The target is a bacterial DUF2693 domain-containing protein.

Target sequence: MKQKKRPASQTEAMKLRWKKRIVFEKGYTEMCAEWMAERLEALTDHLQYGHAAIAYQKQNGDFKLVKATLIYYEAEFHKKYDPTQIEGAVVYWNVDEQRWTTFQMENFMEWRPIV

Starting nanobody, numbered sequentially along the chain: EVQLLESGGGEVQPGGSLRLSCAASGFKFDDFLSSWYRQAPGKQREWVSVINSYGGTIYAESVKGRFTISRDNAKNTLYLQMSSLRAEDTAVYYCVRYELGPYTPDSPGYEYWGQGTLVTVKP

Predicted starting complex, target first:
């Protein structure tokens, strides 16, 4: 069933804010931060319907690779997931640890879908 | 059918440099994450560096500023350039490819490991 997406202009504004935060927090190139923002937008869309492997660096420097989803978000928090509200922390359900947690968007490395 | 073949290890004096290579078949390095790990005698394996599909890199604090991960997509080869080597860098170094298959109760996913290449930093 097709899900209604936010307006394209709101998505572009969201990704611009994310890109700016990534540049500010990490000092990455504009191109790298843009790639990250594009990947994060796609990730937040995918997580609402399925599972993903997400790689990121924890604040303490450790490398983390997790199985994640947002499928349970509306049931748990009683509101529709809205990625435009992300200021830095990206919430996800950690499937293996069976708990909600976050990573900071500037520490994002990579993701792919899990079947 | 996935294979990882490391090379470039050897003995080196403190402060020296080595370049490790990992040739791959059965997958492409630029389609997900690839990494180097190491294991010193009597110690647990530890991650050294990770490179993502864009080319972004992260390093363990103990090697940051001294080691550089890179890849050559045309040759499908992963590299670790090591410099300013210290005695504590002595270890078997492994090329690792992350593959997350279907979740099962017994397996959260697959990691493909090469056979390893020994780096010895002489006293």
């Amino acid at each position: 069933m097709k899900q209604k997406k936010r307006p394209a202009s709101q998505t572009e504004a969201m990704k611009l804010r994310w890109k700016k935060r990534i540049v500010f927090e990490k000092g990455y190139t504009e191109m790298c931060a843009e790639w990250m923002a594009e990947r994060l937008e796609a990730l937040t869309d995918h997580l609402q319907y399925g599972h993903a492997a997400i790689a990121y660096q924890k604040q303490n420097g450790d490398f983390k690779l997790v199985k994640a989803t947002l499928i349970y978000y509306e049931a748990e928090f009683h509101k529709k997931y809205d990625p435009t509200q992300i200021e830095g922390a990206v919430v996800y359900w950690n499937v293996d640890e069976q708990r909600w947690t976050t990573f900071q968007m500037e520490n994002f490395m990579e993701w792919r879908p899990i079947v | 059918e996935v294979q990882l073949l490391e090379s470039g290890g050897g003995e080196v004096q403190p402060g020296g440099s080595l370049r490790l290579s990992c040739a791959a078949s059965g997958f492409k390095f630029d389609d997900f994450l690839s990494s180097w790990y190491r294991q010193a005698p009597g110690k647990q394996r530890e991650w050294v560096s990770v490179i993502n599909s864009y080319g972004g890199t992260i390093y363990a604090e103990s090697v940051k500023g001294r080691f550089t991960i890179s890849r050559d997509n045309a040759k499908n080869t992963l590299y670790l350039q090591m410099s300013s080597l210290r005695a504590e860098d002595t270890a078997v170094y492994y090329c690792v490819r992350y593959e997350l298959g279907p979740y099962t109760p017994d397996s959260p996913g697959y990691e493909y490991w090469g056979q390893g290449t020994l780096v010895t930093v002489k006293p």

Every structure and change in binding described here is a computed prediction, and none has been measured.

## Candidate 1

Q: Binder Y54 in CDR2 rests against target C32 and W35, while E99 in CDR3 grazes target R112. What does Y54N/E99M do?

A: It is predicted to destabilize the complex greatly, and no reliable pose emerges. Losing either the ring or the negative charge could be responsible, but this pair cannot separate them.

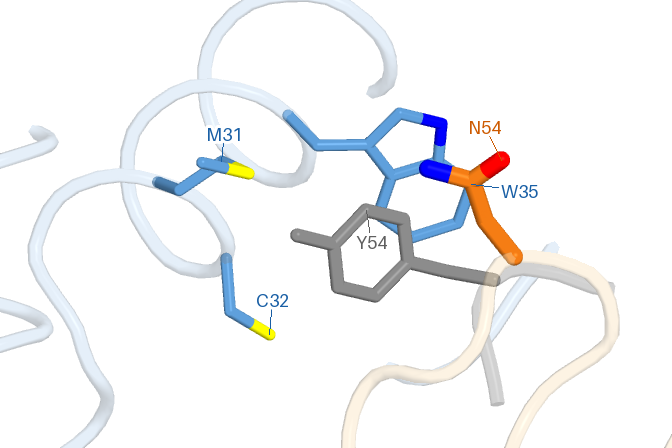
Y54N near target M31, C32 and W35, with the old side chain gray, the new one orange and target residues blue. In every panel, a dashed line is a polar contact in that particular model; the discussion ignores those that don't recur across predictions.

## Candidate 2

Q: L100 in CDR3 touches target A53. How does L100E fare?

A: Severe destabilization is predicted, with no trustworthy placement of the nanobody. A carboxylate probably pays too much to shed water beside a nonpolar strand residue.

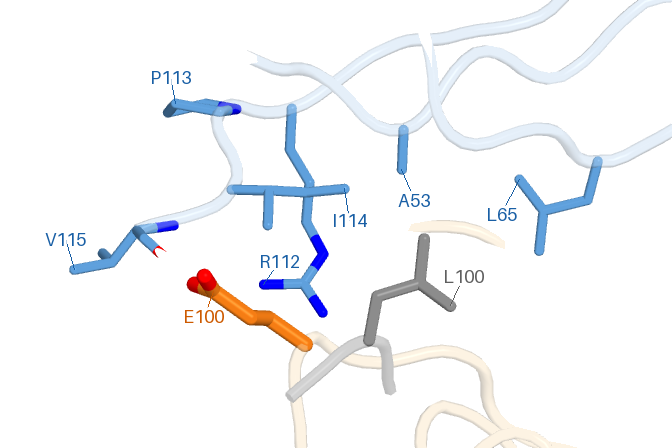
L100E laid onto the parent's pose, near target A53, L65 and R112.

## Candidate 3

Q: N52 in CDR2 contacts target W35 and M109 and hydrogen-bonds to the M109 backbone. Y103 in CDR3 touches target K67. What follows from N52F/Y103Q?

A: The pair is predicted to destabilize the complex. The pose shifts, F52 meets target F63, M109 and E110, and Q103 finds no lasting partner. Binder Y54 takes over the backbone bond and E99 forms a salt bridge with target R112, apparently without making up for packing lost at target A55 and Q57. Neither mutation is isolated.

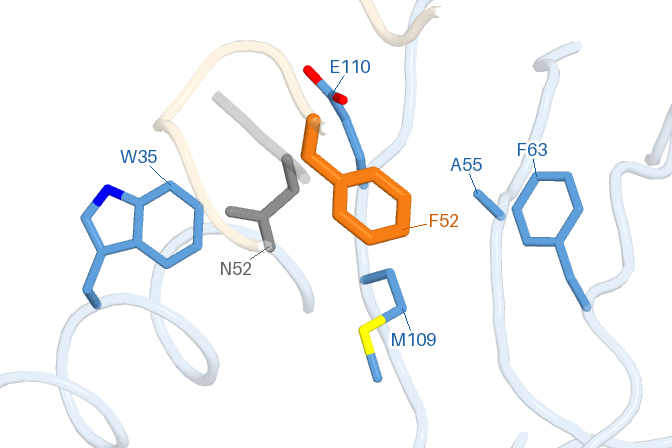
N52F among target W35, F63, M109 and E110.

## Candidate 4

Q: I58 in CDR2 lies against target Q57, F63 and M109. What is the effect of I58T?

A: The predicted complex is less stable than the parent's. T58 gains a hydrogen bond to target Q57 but loses F63, suggesting that nonpolar coverage is worth more here than a polar contact.

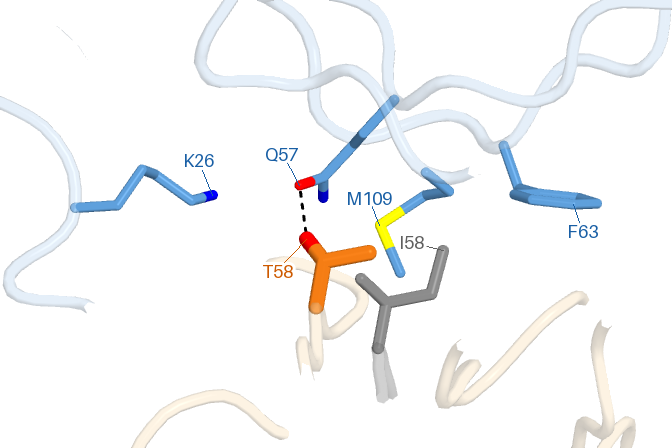
I58T beside target Q57, F63 and M109.

## Candidate 5

Q: N52G removes the binder side chain that meets target W35 and M109. What happens?

A: This is predicted to destabilize the complex sharply, leaving the pose uncertain. Glycine gives up the side chain's packing and hydrogen bonding, and may also loosen CDR2.

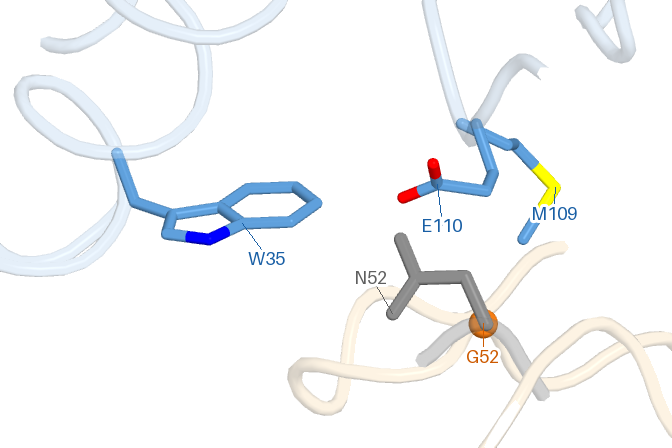
N52G near target W35, M109 and E110.

## Candidate 6

Q: Binder N52 touches target W35 and M109, and I58 touches target Q57, F63 and M109. What about N52I/I58L?

A: Destabilization is predicted. In a shifted pose, I52 reaches target M109 and E110 without the backbone bond, and L58 keeps target Q57 and M109 but loses F63. Either mutation could account for the result.

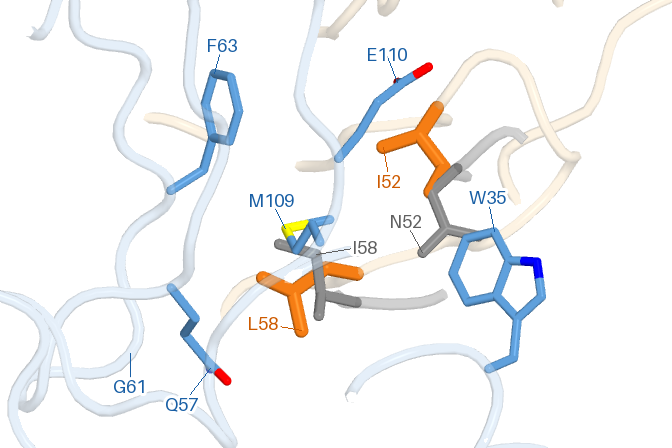
N52I/I58L with target W35, Q57, F63 and M109.

## Candidate 7

Q: V50 in CDR2 leans on target F63. How does V50W compare?

A: Tryptophan is predicted to destabilize the complex. There is no dependable pose to inspect, but its double ring may be too large for the space.

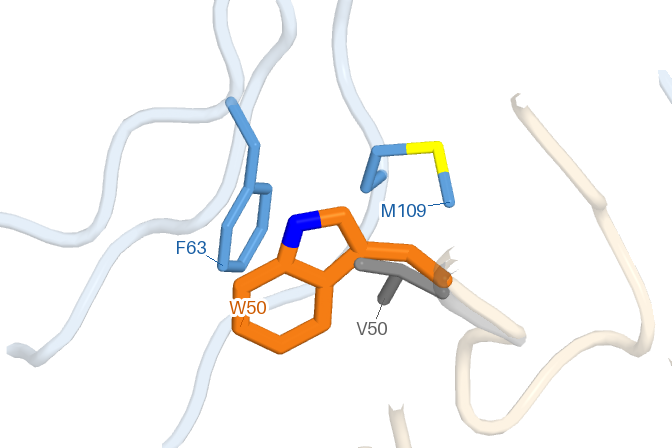
V50W laid onto the parent's pose, beside target F63 and M109.

## Candidate 8

Q: L100D replaces the binder leucine next to target A53. What results?

A: The model predicts a much less stable complex and settles on no clear pose. Both acids behave alike, which points to charge or lost nonpolar surface more than to side-chain length.

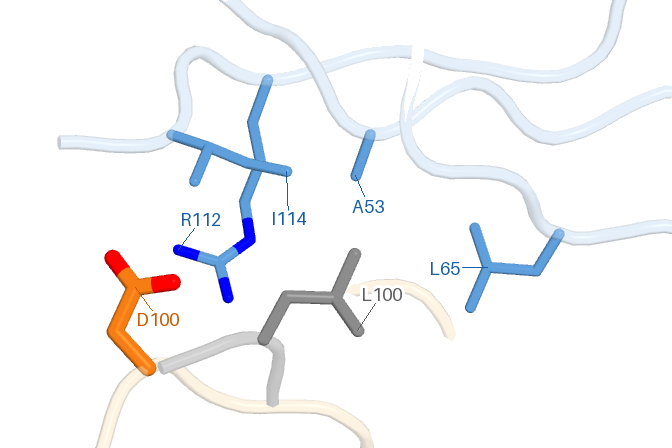
L100D laid onto the parent's pose, near target A53, L65 and R112.

## Candidate 9

Q: Binder Y54 contacts target C32 and W35. What does Y54N do alone?

A: Predicted stability is essentially unchanged, and the parent stays. N54 keeps target W35 and lets go of C32, so the ring seems dispensable. This implicates E99M, alone or in combination, in candidate 1.

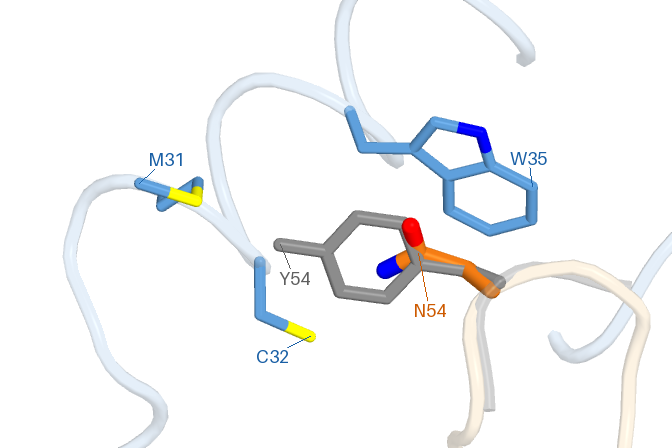
Y54N beside target M31, C32 and W35.

## Candidate 10

Q: V50L lengthens the binder side chain facing target F63. What is the outcome?

A: It is predicted neither to stabilize nor to destabilize the complex, and is not kept. L50 touches target M109 as well as F63, but binder I58 loses F63, among other small changes. The gains and losses plausibly cancel.

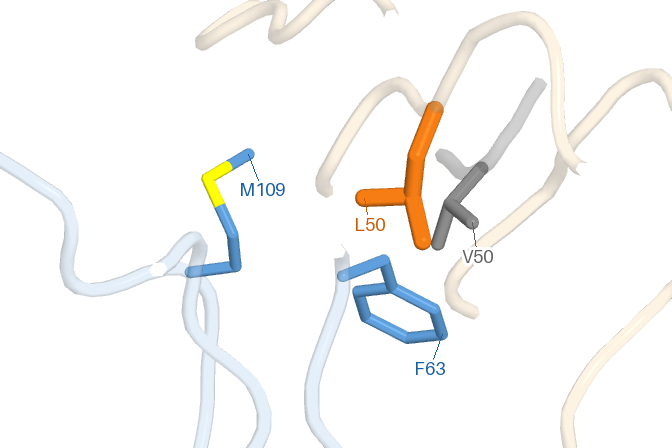
V50L with target F63 and M109.

## Candidate 11

Q: Binder I58 sits against target Q57, F63 and M109. How does I58K fare?

A: Lysine is predicted to destabilize the complex heavily, and no convincing pose is found. Its charge probably suits this largely nonpolar patch poorly.

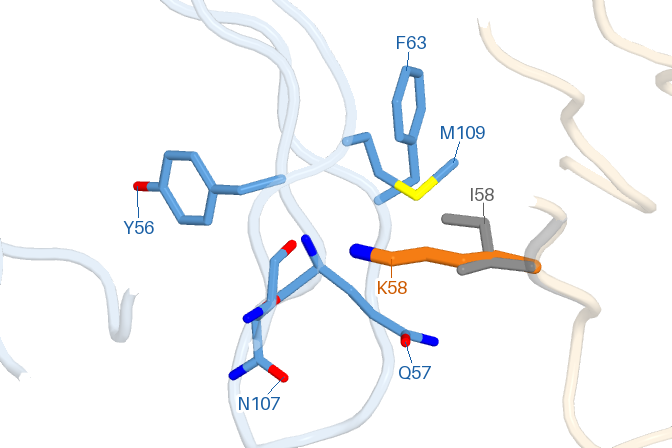
I58K laid onto the parent's pose, near target Q57, F63 and M109.

## Candidate 12

Q: S53 in CDR2 hydrogen-bonds to target E110, while T104 in CDR3 has no persistent target contact. What does S53R/T104S do?

A: It is predicted to stabilize the complex and becomes the parent. R53 lies against target W35, and S104 remains uninvolved. Binder L33, Y54 and L100 gain target M109, M31 and R112 respectively, while binder F32 leaves target E110, W111 and R112. Arginine packs well against aromatic rings, making S53R the likelier contributor, though it is not tested alone.

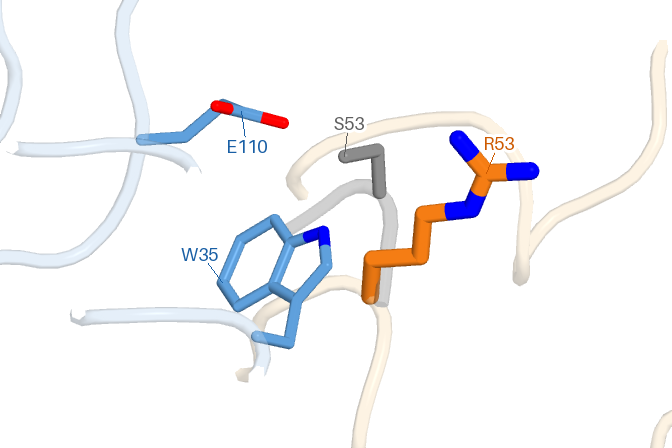
S53R beside target W35 and E110.

## Candidate 13

Q: L33 in CDR1 now touches target F63 and M109, and binder Y54 touches target M31, C32 and W35. What follows from L33Y/Y54F?

A: A large loss of stability is predicted, with the pose unresolved. Position 54 has already tolerated asparagine, so crowding by Y33 is a reasonable but unproven explanation.

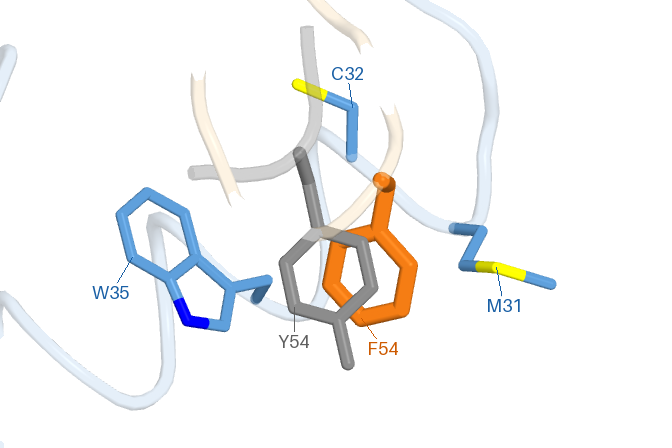
Y54F near target M31, C32 and W35.

## Candidate 14

Q: Binder N52 still meets target W35 and M109, while L100 now contacts target L65, E110 and R112. What about N52I/L100Q?

A: Together they are predicted to destabilize the complex greatly, and no reliable pose remains. Both may contribute, since one removes a hydrogen-bonding amide and the other makes a nonpolar contact polar.

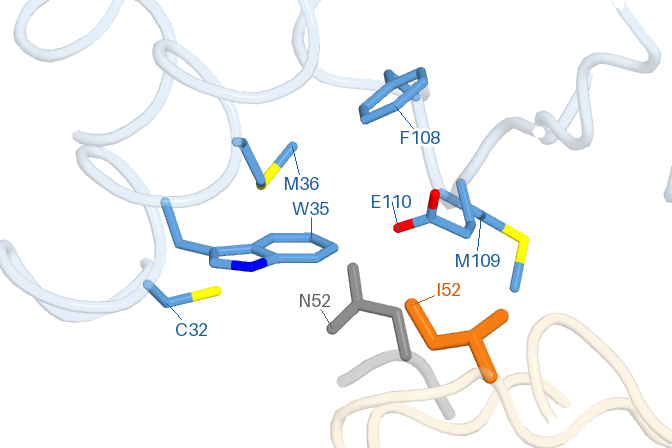
N52I among target W35, M109 and E110.

## Candidate 15

Q: Binder I58 still contacts target Q57, F63 and M109. What is the effect of I58F?

A: Phenylalanine is predicted to stabilize the complex and is carried forward. F58 spreads across target K26, Y28, N107, F108 and M109, and binder framework residue W47 picks up target Q57 and M109. Binder N52 and R53 lose target W35, but the ring's broader nonpolar reach probably outweighs that.

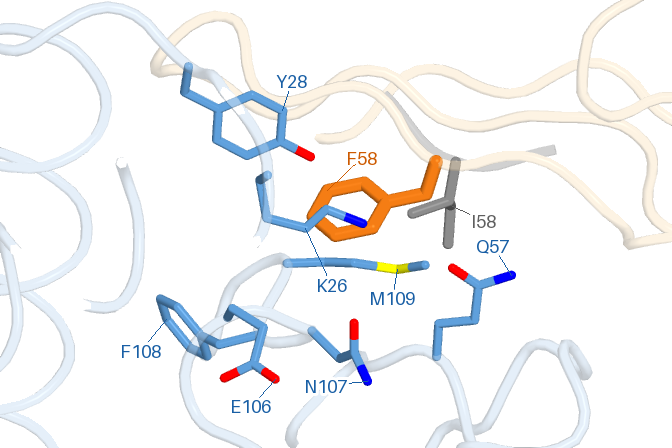
I58F with target K26, Y28, N107, F108 and M109.

## Candidate 16

Q: G56 in CDR2 only brushes target Y28 and C32. How does G56D compare?

A: Strong destabilization is predicted. D56 forms a salt bridge with target R39, but the pose moves: binder N52 loses its packing against target M109, and Y54 loses target C32 and M36. The loop may need glycine's small size or backbone freedom.

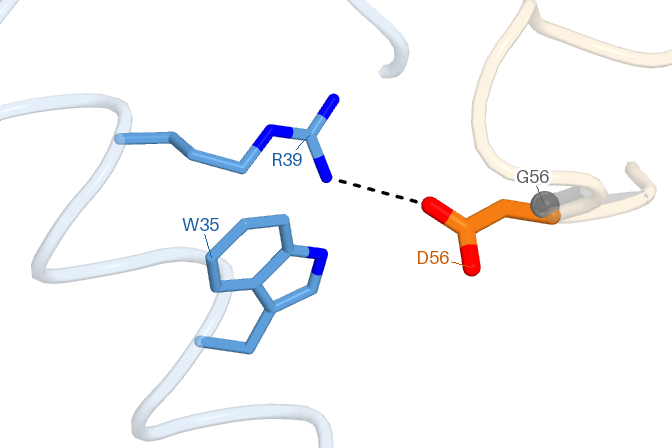
G56D near target W35 and R39, with the parent laid onto the new pose.

## Candidate 17

Q: Binder Y54 now touches target C32, W35, M36, R39 and E110, hydrogen-bonding to R39 and E110. What does Y54A do?

A: It is predicted to stabilize the complex and is kept. A54 retains target C32 and W35, and binder N52 and R53 regain W35, although N52 loses its bond to the target M109 backbone. A small side chain may let CDR2 settle against the helix. The neutral result for Y54N comes from a different parent, so the benefit may depend on alanine itself or on R53 and F58.

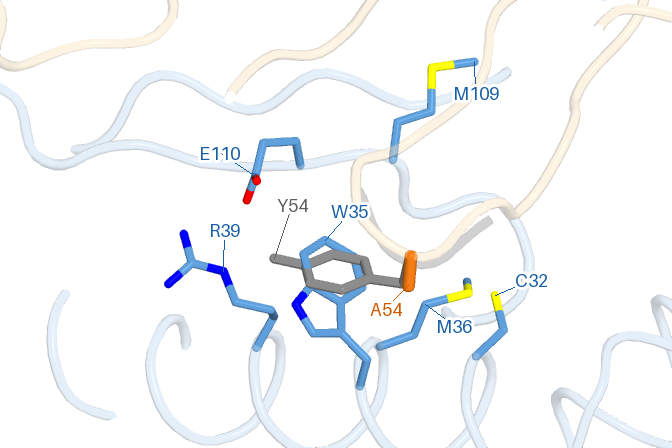
Y54A among target C32, W35, M36, R39 and E110.

## What the predictions favor

The best design carries S53R/Y54A/I58F/T104S and is predicted to form a far more stable complex than the starting nanobody.

Final sequence: EVQLLESGGGEVQPGGSLRLSCAASGFKFDDFLSSWYRQAPGKQREWVSVINRAGGTFYAESVKGRFTISRDNAKNTLYLQMSSLRAEDTAVYYCVRYELGPYSPDSPGYEYWGQGTLVTVKP

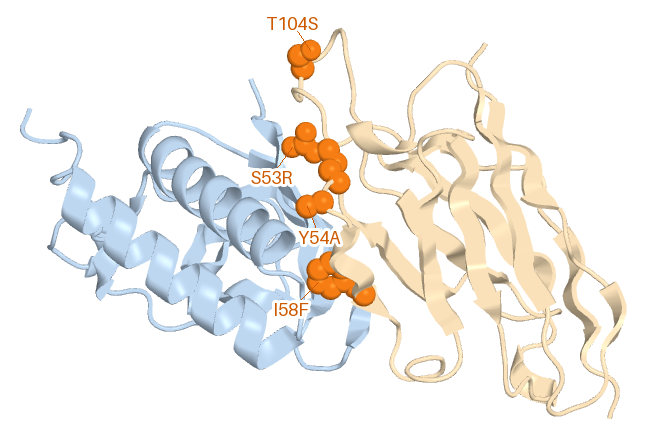
The final complex, with the target pale blue, the binder pale orange and the mutated side chains as orange spheres.

The predictions favor an interface led by CDR2. They prefer an aromatic ring at binder position 58, reaching target K26, Y28, N107 and M109. Against target W35 they favor N52, a small residue at 54 and probably R53, which in the final model also forms a salt bridge with target E110 despite lying near the like charge of R39.

On the target's strands, binder L33, W47, V50 and Y98 cover the nonpolar patch formed by target F63 and M109, with valine or leucine suiting position 50. Leucine is preferred at binder position 100, against target L65, E110 and R112.

The predictions disfavor acids at binder positions 56 and 100, lysine or threonine at 58, tryptophan at 50 and glycine at 52. Other replacements of N52, along with L33Y and E99M, are suspect but appear only in pairs. A new hydrogen bond or salt bridge is not expected to help when it costs the surrounding packing.